Student: The target is the phosphohistidine phosphatase SixA from Lentisphaera: MYLYLMRHGRALALEESNVQYDAERPLSGPGERDILVVSDFMRKMEYKPHGVFTGPFNRSRMSGEIISRELGDIPVHMDTSLLPGAGLSDVLNCLSTFDPKNQQAAMVILHEPDISYILGQLFQGEDSQYPYPIYSGDFFALRIDINKHKAMGRTLSAFSPMITRCGDHV
The starting design is a 68-residue minibinder: RSELEDVDFPLIKDDDNVFFVFRILSEEVDSDKVLKIFLKIKASEENRKELLKKESKEEIVEFLEKFL

Computed backbone of the complex, before any changes:
Amino acid sequence: MYLYLMRHGRALALEESNVQYDAERPLSGPGERDILVVSDFMRKMEYKPHGVFTGPFNRSRMSGEIISRELGDIPVHMDTSLLPGAGLSDVLNCLSTFDPKNQQAAMVILHEPDISYILGQLFQGEDSQYPYPIYSGDFFALRIDINKHKAMGRTLSAFSPMITRCGDHV
Amino acid sequence: RSELEDVDFPLIKDDDNVFFVFRILSEEVDSDKVLKIFLKIKASEENRKELLKKESKEEIVEFLEKFL
């Protein structure tokens, strides 16, 4: 089956927003623009998920809602297991309703460092983080195979909307 | 034969932005190796600046082959 992973778009810091709690921080203007760019890339590549899974934090939910809208109202599933601290088992549980025989695809919106550990587990079979950061809006298209003992992944493509901005701040 | 011959690195521009992307075109490519190169380049300001100077796919591939 196919799995699309993305780190949510850049959110406003608490001091940049009018919200009281970290979970309420909305996407920044540039963060929203980055997700629109990712959705355009997904459309051009014909990456159309059958469902988009988000965590409950506004930055995750808003990122998934933009993807859903831009790809033609893809079903959005908010899952509390996708709070910061989510692991590979939480991602695989989101996929449990999909039939791998039908070549179905799911998209999961994640936080860092969770996405780094999940990618590491899919390729290296270890509980390890990649040594390089994954920036907000970074997108990965994967093919995954799940067996009794582990999930294994293969990257088909990746996209980063952040390359010009990384020259400025990262 | 370079592994990068079966990897596509289109240079995508939109107004003032340059986006970094890779696509793996065959099962023979070690996708984990390509992903690590992708992440390594994005993490380095020097490498990002050098990538932004490239004006063609051929220039991008030549630059990236240094990381194999």
């Amino acid at each position: 089956m196919y799995l699309y992973l993305m780190r949510h778009g850049r959110a406003l810091a608490l001091e940049e927003s009018n919200v009281q709690y970290d979970a309420e921080r909305p996407l920044s203007g540039p963060g929203e623009r980055d997700i629109l760019v990712v959705s355009d890339f997904m459309r051009k590549m014909e990456y159309k998920p059958h469902g988009v899974f988000t965590g409950p934090f506004n930055r995750s939910r808003m990122s998934g809602e933009i993807i859903s809208r831009e790809l033609g109202d893809i079903p959005v599933h908010m899952d509390t297991s996708l709070l910061p601290g989510a692991g590979l088992s939480d991602v695989l549980n989101c996929l449990s309703t999909f039939d791998p025989k039908n070549q179905q695809a799911a998209m999961v919106i994640l936080h860092e460092p969770d996405i780094s550990y999940i990618l590491g587990q899919l390729f290296q079979g270890e509980d390890s983080q990649y040594p390089y950061p994954i920036y907000s809006g970074d997108f990965f298209a994967l093919r995954i195979d799940i067996n009794k003992h582990k999930a294994m992944g293969r990257t088909l493509s990746a996209f980063s909307p952040m390359i010009t901005r990384c020259g400025d701040h990262v | 034969r370079s592994e990068l011959e079966d990897v596509d690195f289109p240079l995508i521009k939109d107004d003032d932005n340059v986006f970094f992307v890779f696509r793996i075109l065959s099962e023979e490519v070690d996708s984990d190796k390509v992903l690590k190169i992708f992440l390594k380049i994005k993490a380095s300001e020097e490498n990002r600046k050098e990538l932004l100077k490239k004006e063609s796919k051929e220039e991008i591939v030549e630059f990236l082959e240094k990381f194999l």
How does it sit?

Tutor: All structures and outcomes here are computed, and none comes from an experiment. Binder residues 18 to 29 run along the target, making backbone hydrogen bonds to target Arg154, Leu156, Ala158, Ser160 and Thr164. The binder's second helix then sets Leu35 and Leu39 against an aromatic patch that includes target Tyr130 and Phe140.

Student: What does the candidate Ile24Leu + Glu28Tyr + Leu35Tyr do?

Tutor: It is predicted to weaken binding greatly, and no reliable pose emerges. In the baseline, binder Ile24 touches target Leu156, Glu28 has no steady partner, and Leu35 meets target Phe123, Tyr130 and Phe140. Tyrosine may crowd that patch, but the substitutions cannot be separated.

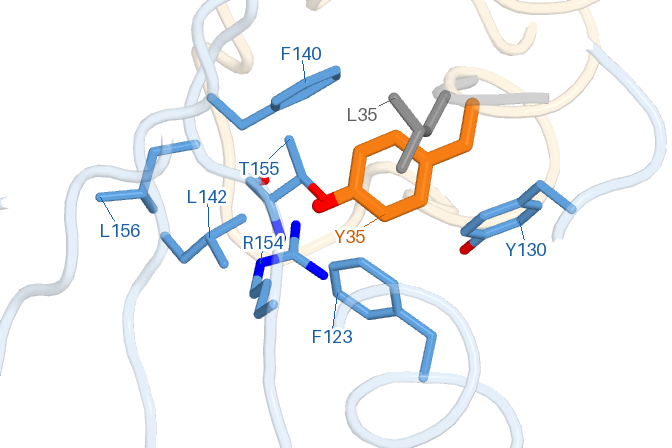
Leu35Tyr, laid onto the earlier pose near target Phe123, Tyr130 and Phe140, with the old side chain gray, the new one orange and target residues blue. The close-ups each come from a single predicted structure, whose polar contacts are dashed; the discussion ignores those that don't recur across predictions.

Student: And Leu39Asp + Glu45Phe + Leu51Tyr?

Tutor: Computed binding falls sharply, leaving the pose uncertain. Binder Glu45 and Leu51 make little or no contact, whereas Leu39 rests on target Tyr130, Tyr132, Ile134 and Phe140. Putting a charge there is the likeliest cost.

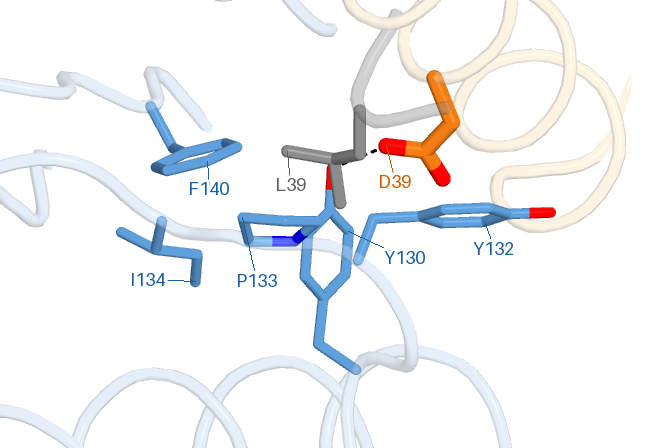
Leu39Asp beside target Tyr130, Tyr132, Ile134 and Phe140.

Student: What about Phe22His + Ile24Val + Phe38Leu?

Tutor: This is predicted to impair binding severely, with no trustworthy placement. All three shrink side chains lying along target residues 155 to 160, so lost nonpolar contact may add up.

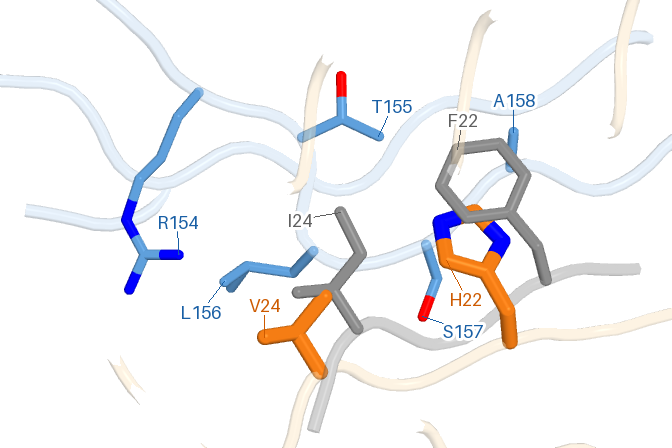
Phe22His + Ile24Val along target Thr155 to Ala158.

Student: Val29Phe + Leu35Tyr?

Tutor: Computed binding goes far down, and the pose is unresolved. Binder Val29 normally bonds to target Arg154 through its backbone. Tyrosine at binder position 35 recurs, raising suspicion without isolating it.

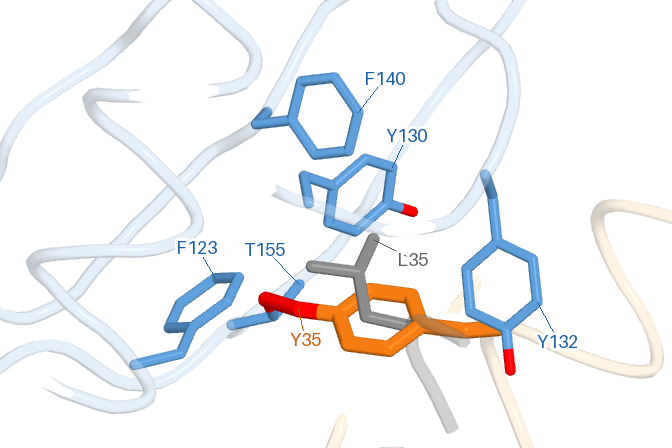
Leu35Tyr near target Phe123, Tyr130 and Phe140.

Student: How does Arg23Pro fare?

Tutor: It is predicted to weaken binding greatly, leaving no dependable pose. Binder Arg23 touches target Met45 and Ser157, and both its neighbors make backbone bonds to the target. Proline's rigid ring probably distorts this stretch.

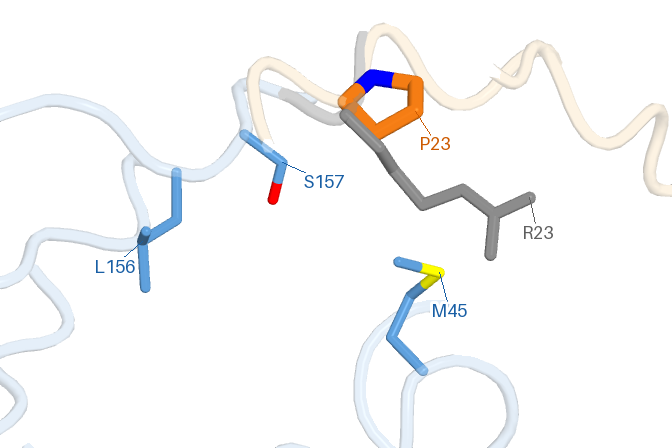
Arg23Pro beside target Met45, Leu156 and Ser157.

Student: And Phe22Trp + Lys40Leu?

Tutor: Computed binding goes down. The pose shifts, and binder Trp22 bonds to target Ser157 in place of Ala158. Binder Phe20 loses its bond to target Ser160, and position 40 leaves target Tyr132. The larger ring may displace the segment.

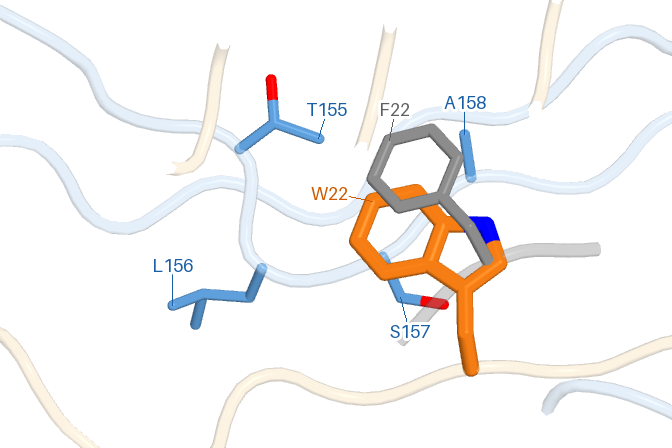
Phe22Trp along target Thr155 to Ala158.

Student: What of Glu27Phe + Asp32Asn + Lys40Ala?

Tutor: The set is predicted to impair binding, and its placement is doubtful. Phenylalanine cannot keep binder Glu27's salt bridges to target Arg143 and Arg154, a plausible cost. Binder Asp32's hydrogen bond to target Tyr130 and Lys40's contact with target Tyr132 may suffer too.

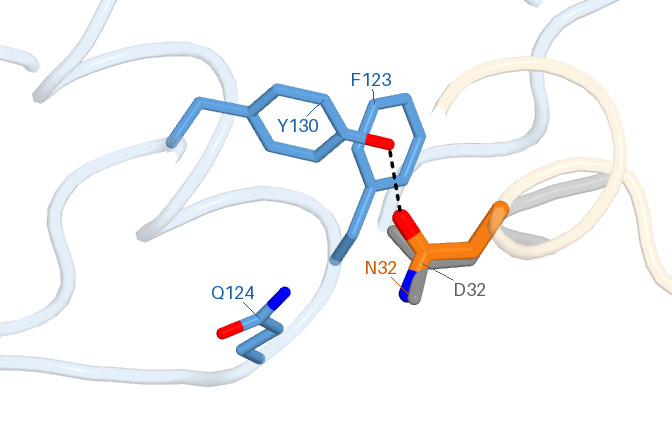
Asp32Asn near target Phe123, Gln124 and Tyr130.

Student: Asn17Leu + Phe22Glu + Val29Ala?

Tutor: Computed binding drops steeply, without a credible pose. Binder Asn17 only grazes the target and Val29 binds through its backbone, so I suspect the exchange of Phe22's ring for a charge against target Thr155, Ser157 and Ala158.

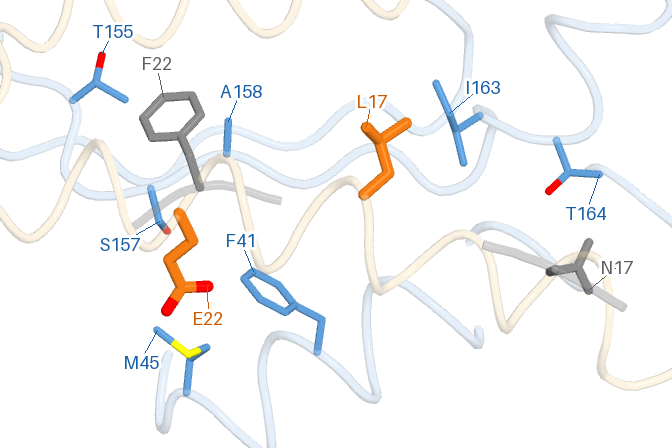
Phe22Glu + Asn17Leu, laid onto the earlier pose near target Thr155, Ala158 and Thr164.

Student: What happens with Lys40Met?

Tutor: Predicted binding is essentially unchanged, so the baseline stays. Methionine leans on target Tyr132 as lysine does, suggesting that the charge is dispensable.

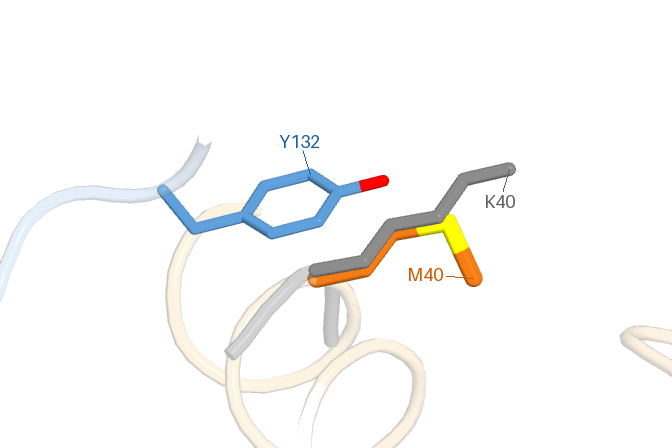
Lys40Met beside target Tyr132.

Student: And Phe19Val + Leu35Arg?

Tutor: The pair is predicted to weaken binding greatly, and no pose is convincing. Valine offers less surface than binder Phe19 lays on target Val37, Phe159 and Pro161, while arginine brings charge into the aromatic patch. Either could be responsible.

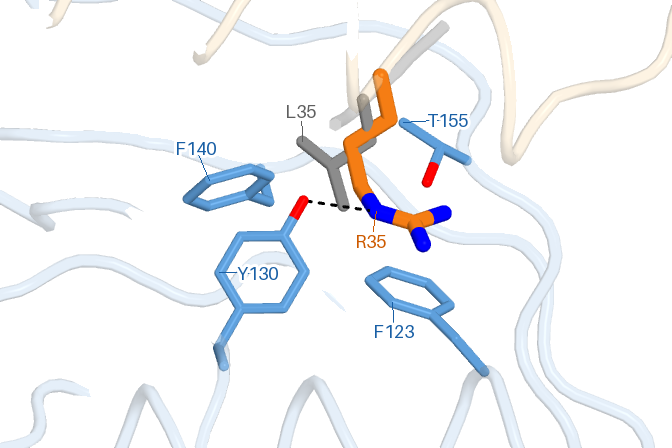
Leu35Arg near target Phe123, Tyr130 and Phe140.

Student: How about Asp16Leu + Phe19Leu + Arg48Tyr?

Tutor: Computed binding declines. Binder position 16 still brushes target Thr164, and position 48 still meets target Ile163. Binder Leu19, however, loses target Val37, Phe159 and Pro161, suggesting that this site needs a ring.

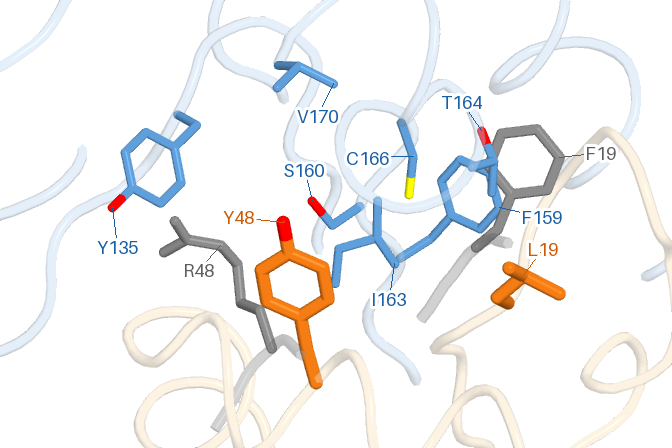
Phe19Leu + Arg48Tyr near target Phe159, Ile163 and Thr164.

Student: Phe19Tyr + Phe22Tyr?

Tutor: This is predicted to improve binding and becomes the baseline. Both rings keep their partners, while binder Ile12 gains target Phe159 and binder Arg23 leaves target Ser157. The added hydroxyls show no new hydrogen bonds, so the gain is not clearly explained.

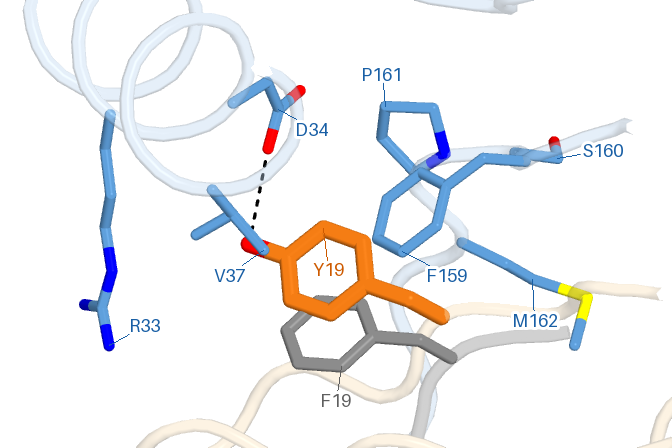
Phe19Tyr near target Val37, Phe159 and Pro161.

Student: What does Val21Ser + Arg23Val + Ala43Ser do?

Tutor: Computed binding goes up, and all three carry forward. Binder Ser21 keeps target Phe41 and Phe159, Val23 keeps target Met45, and Ser43 keeps target Pro133 but loses Tyr132. Binder Pro10, Tyr19 and Phe38 gain contacts while two hydrogen bonds elsewhere disappear. The interface may settle differently, but no single substitution earns the credit.

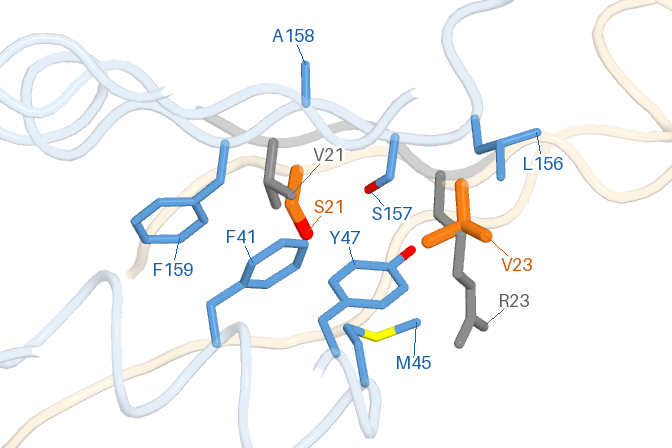
Val21Ser + Arg23Val near target Phe41, Met45 and Phe159.

Student: And Phe67Leu?

Tutor: It is predicted to impair binding. Neither side chain steadily touches the target, yet binder Pro10, Asp14 and Asn17 lose contacts. An indirect effect through the binder's fold is possible.

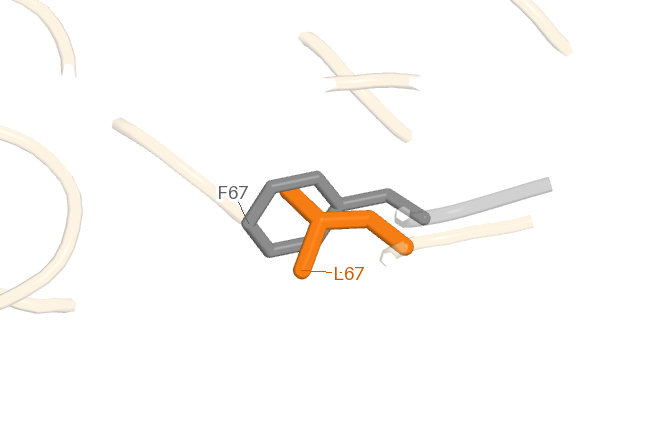
Phe67Leu, with no target residue close enough to draw.

Student: What about Leu35His?

Tutor: Computed binding falls a long way. Histidine keeps target Phe140 and reaches Tyr132, but loses Phe123, Tyr130 and Thr155. Together with the tyrosine and arginine candidates, this suggests the patch prefers a compact, wholly nonpolar side chain.

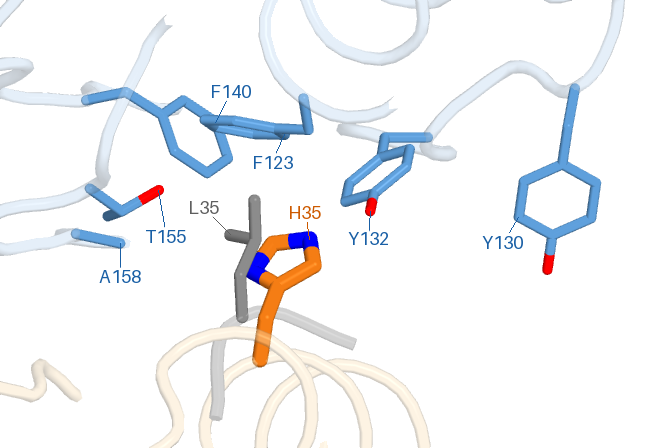
Leu35His among target Phe123, Tyr130, Tyr132 and Phe140.

Student: Asn17Lys?

Tutor: It is predicted to strengthen binding and joins the baseline. Asparagine rests on target Thr164, whereas lysine only skims Thr164, Arg165 and Gly167. Binder Asp16 gains a backbone bond to target Gly167, which may help, although binder Asp14 loses its salt bridge to target Arg33 and nears the like-charged target Asp40.

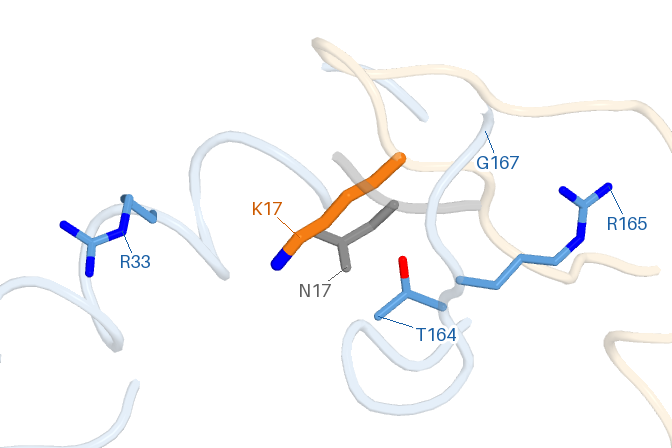
Asn17Lys near target Arg33, Thr164, Arg165 and Gly167.

Student: How does Arg48Val fare?

Tutor: Computed binding goes down. Binder Arg48 spans target Met162 and Ile163, but valine reaches only Ile163, and the bond to target Gly167 disappears. Reach may matter here.

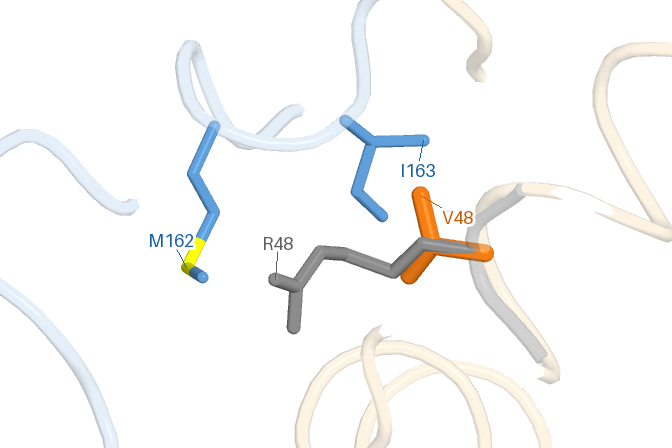
Arg48Val beside target Met162 and Ile163.

Student: And Lys49Glu + Ser56Thr + Phe67Leu?

Tutor: They are predicted to weaken binding greatly, with the pose left in doubt. None of these binder positions has a steady target partner, so contacts offer no explanation, though Phe67Leu is also unfavorable alone.

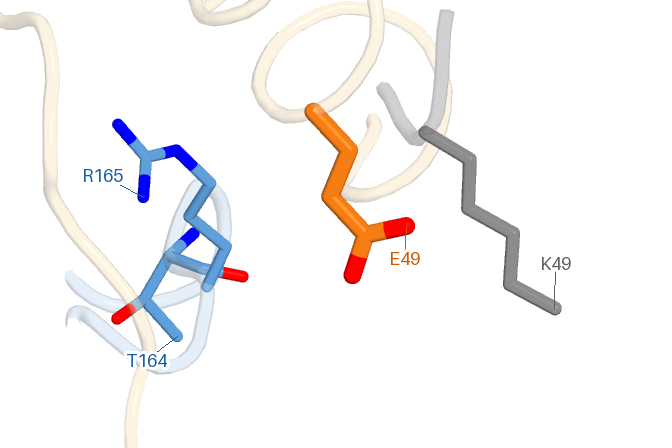
Lys49Glu, laid onto the earlier pose near target Thr164 and Arg165.

Student: What about Glu3Lys + Ile12Lys?

Tutor: Computed binding drops heavily. Binder position 3 has no steady contact either way. Binder Ile12 nestles against target Phe41, Lys44 and Phe159, whereas lysine loses that packing and sits close to the positive Lys44. Both effects probably hurt.

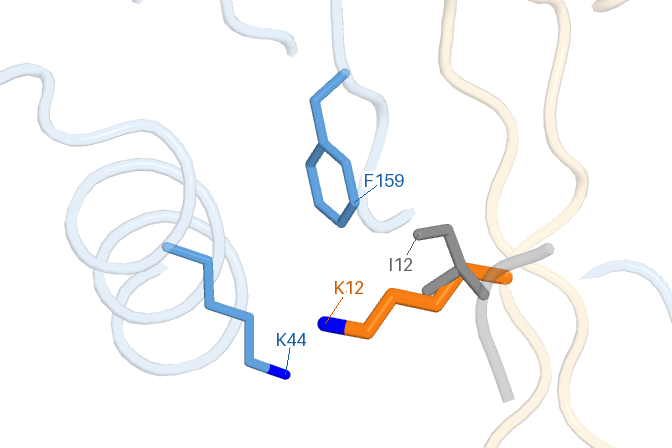
Ile12Lys near target Lys44 and Phe159, with the old binder laid onto the new pose.

Student: Which design is best overall?

Tutor: The one carrying Asn17Lys + Phe19Tyr + Val21Ser + Phe22Tyr + Arg23Val + Ala43Ser. It is predicted to bind far better than the start, with a confidently modelled interface.
Its sequence is: RSELEDVDFPLIKDDDKVYFSYVILSEEVDSDKVLKIFLKIKSSEENRKELLKKESKEEIVEFLEKFL

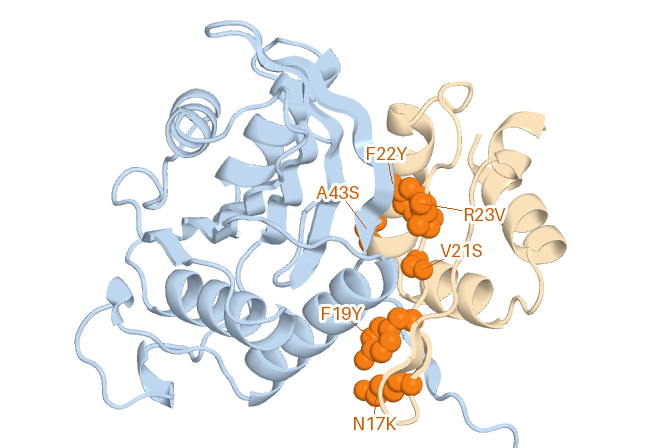
The final complex, with the target pale blue, the binder pale orange and side chains that differ from the start as orange spheres.

Student: So what does this target want from a binder?

Tutor: The predictions favor an extended segment making backbone bonds along target residues 154 to 167, with tyrosine-sized rings at binder positions 19 and 22. They favor leucines at binder 35 and 39 against the aromatic patch, and isoleucine at binder 12 against target Phe41 and Phe159. Lysine suits binder 17, a long side chain suits 48, and 40 tolerates methionine. Binder Phe38 and the salt-bridging Glu27 seem worth keeping, though neither is tested alone.

They disfavor proline at binder 23, polar or charged groups at 35 and probably at 12 and 39, and replacing Phe67 with leucine, even though it lies away from the interface.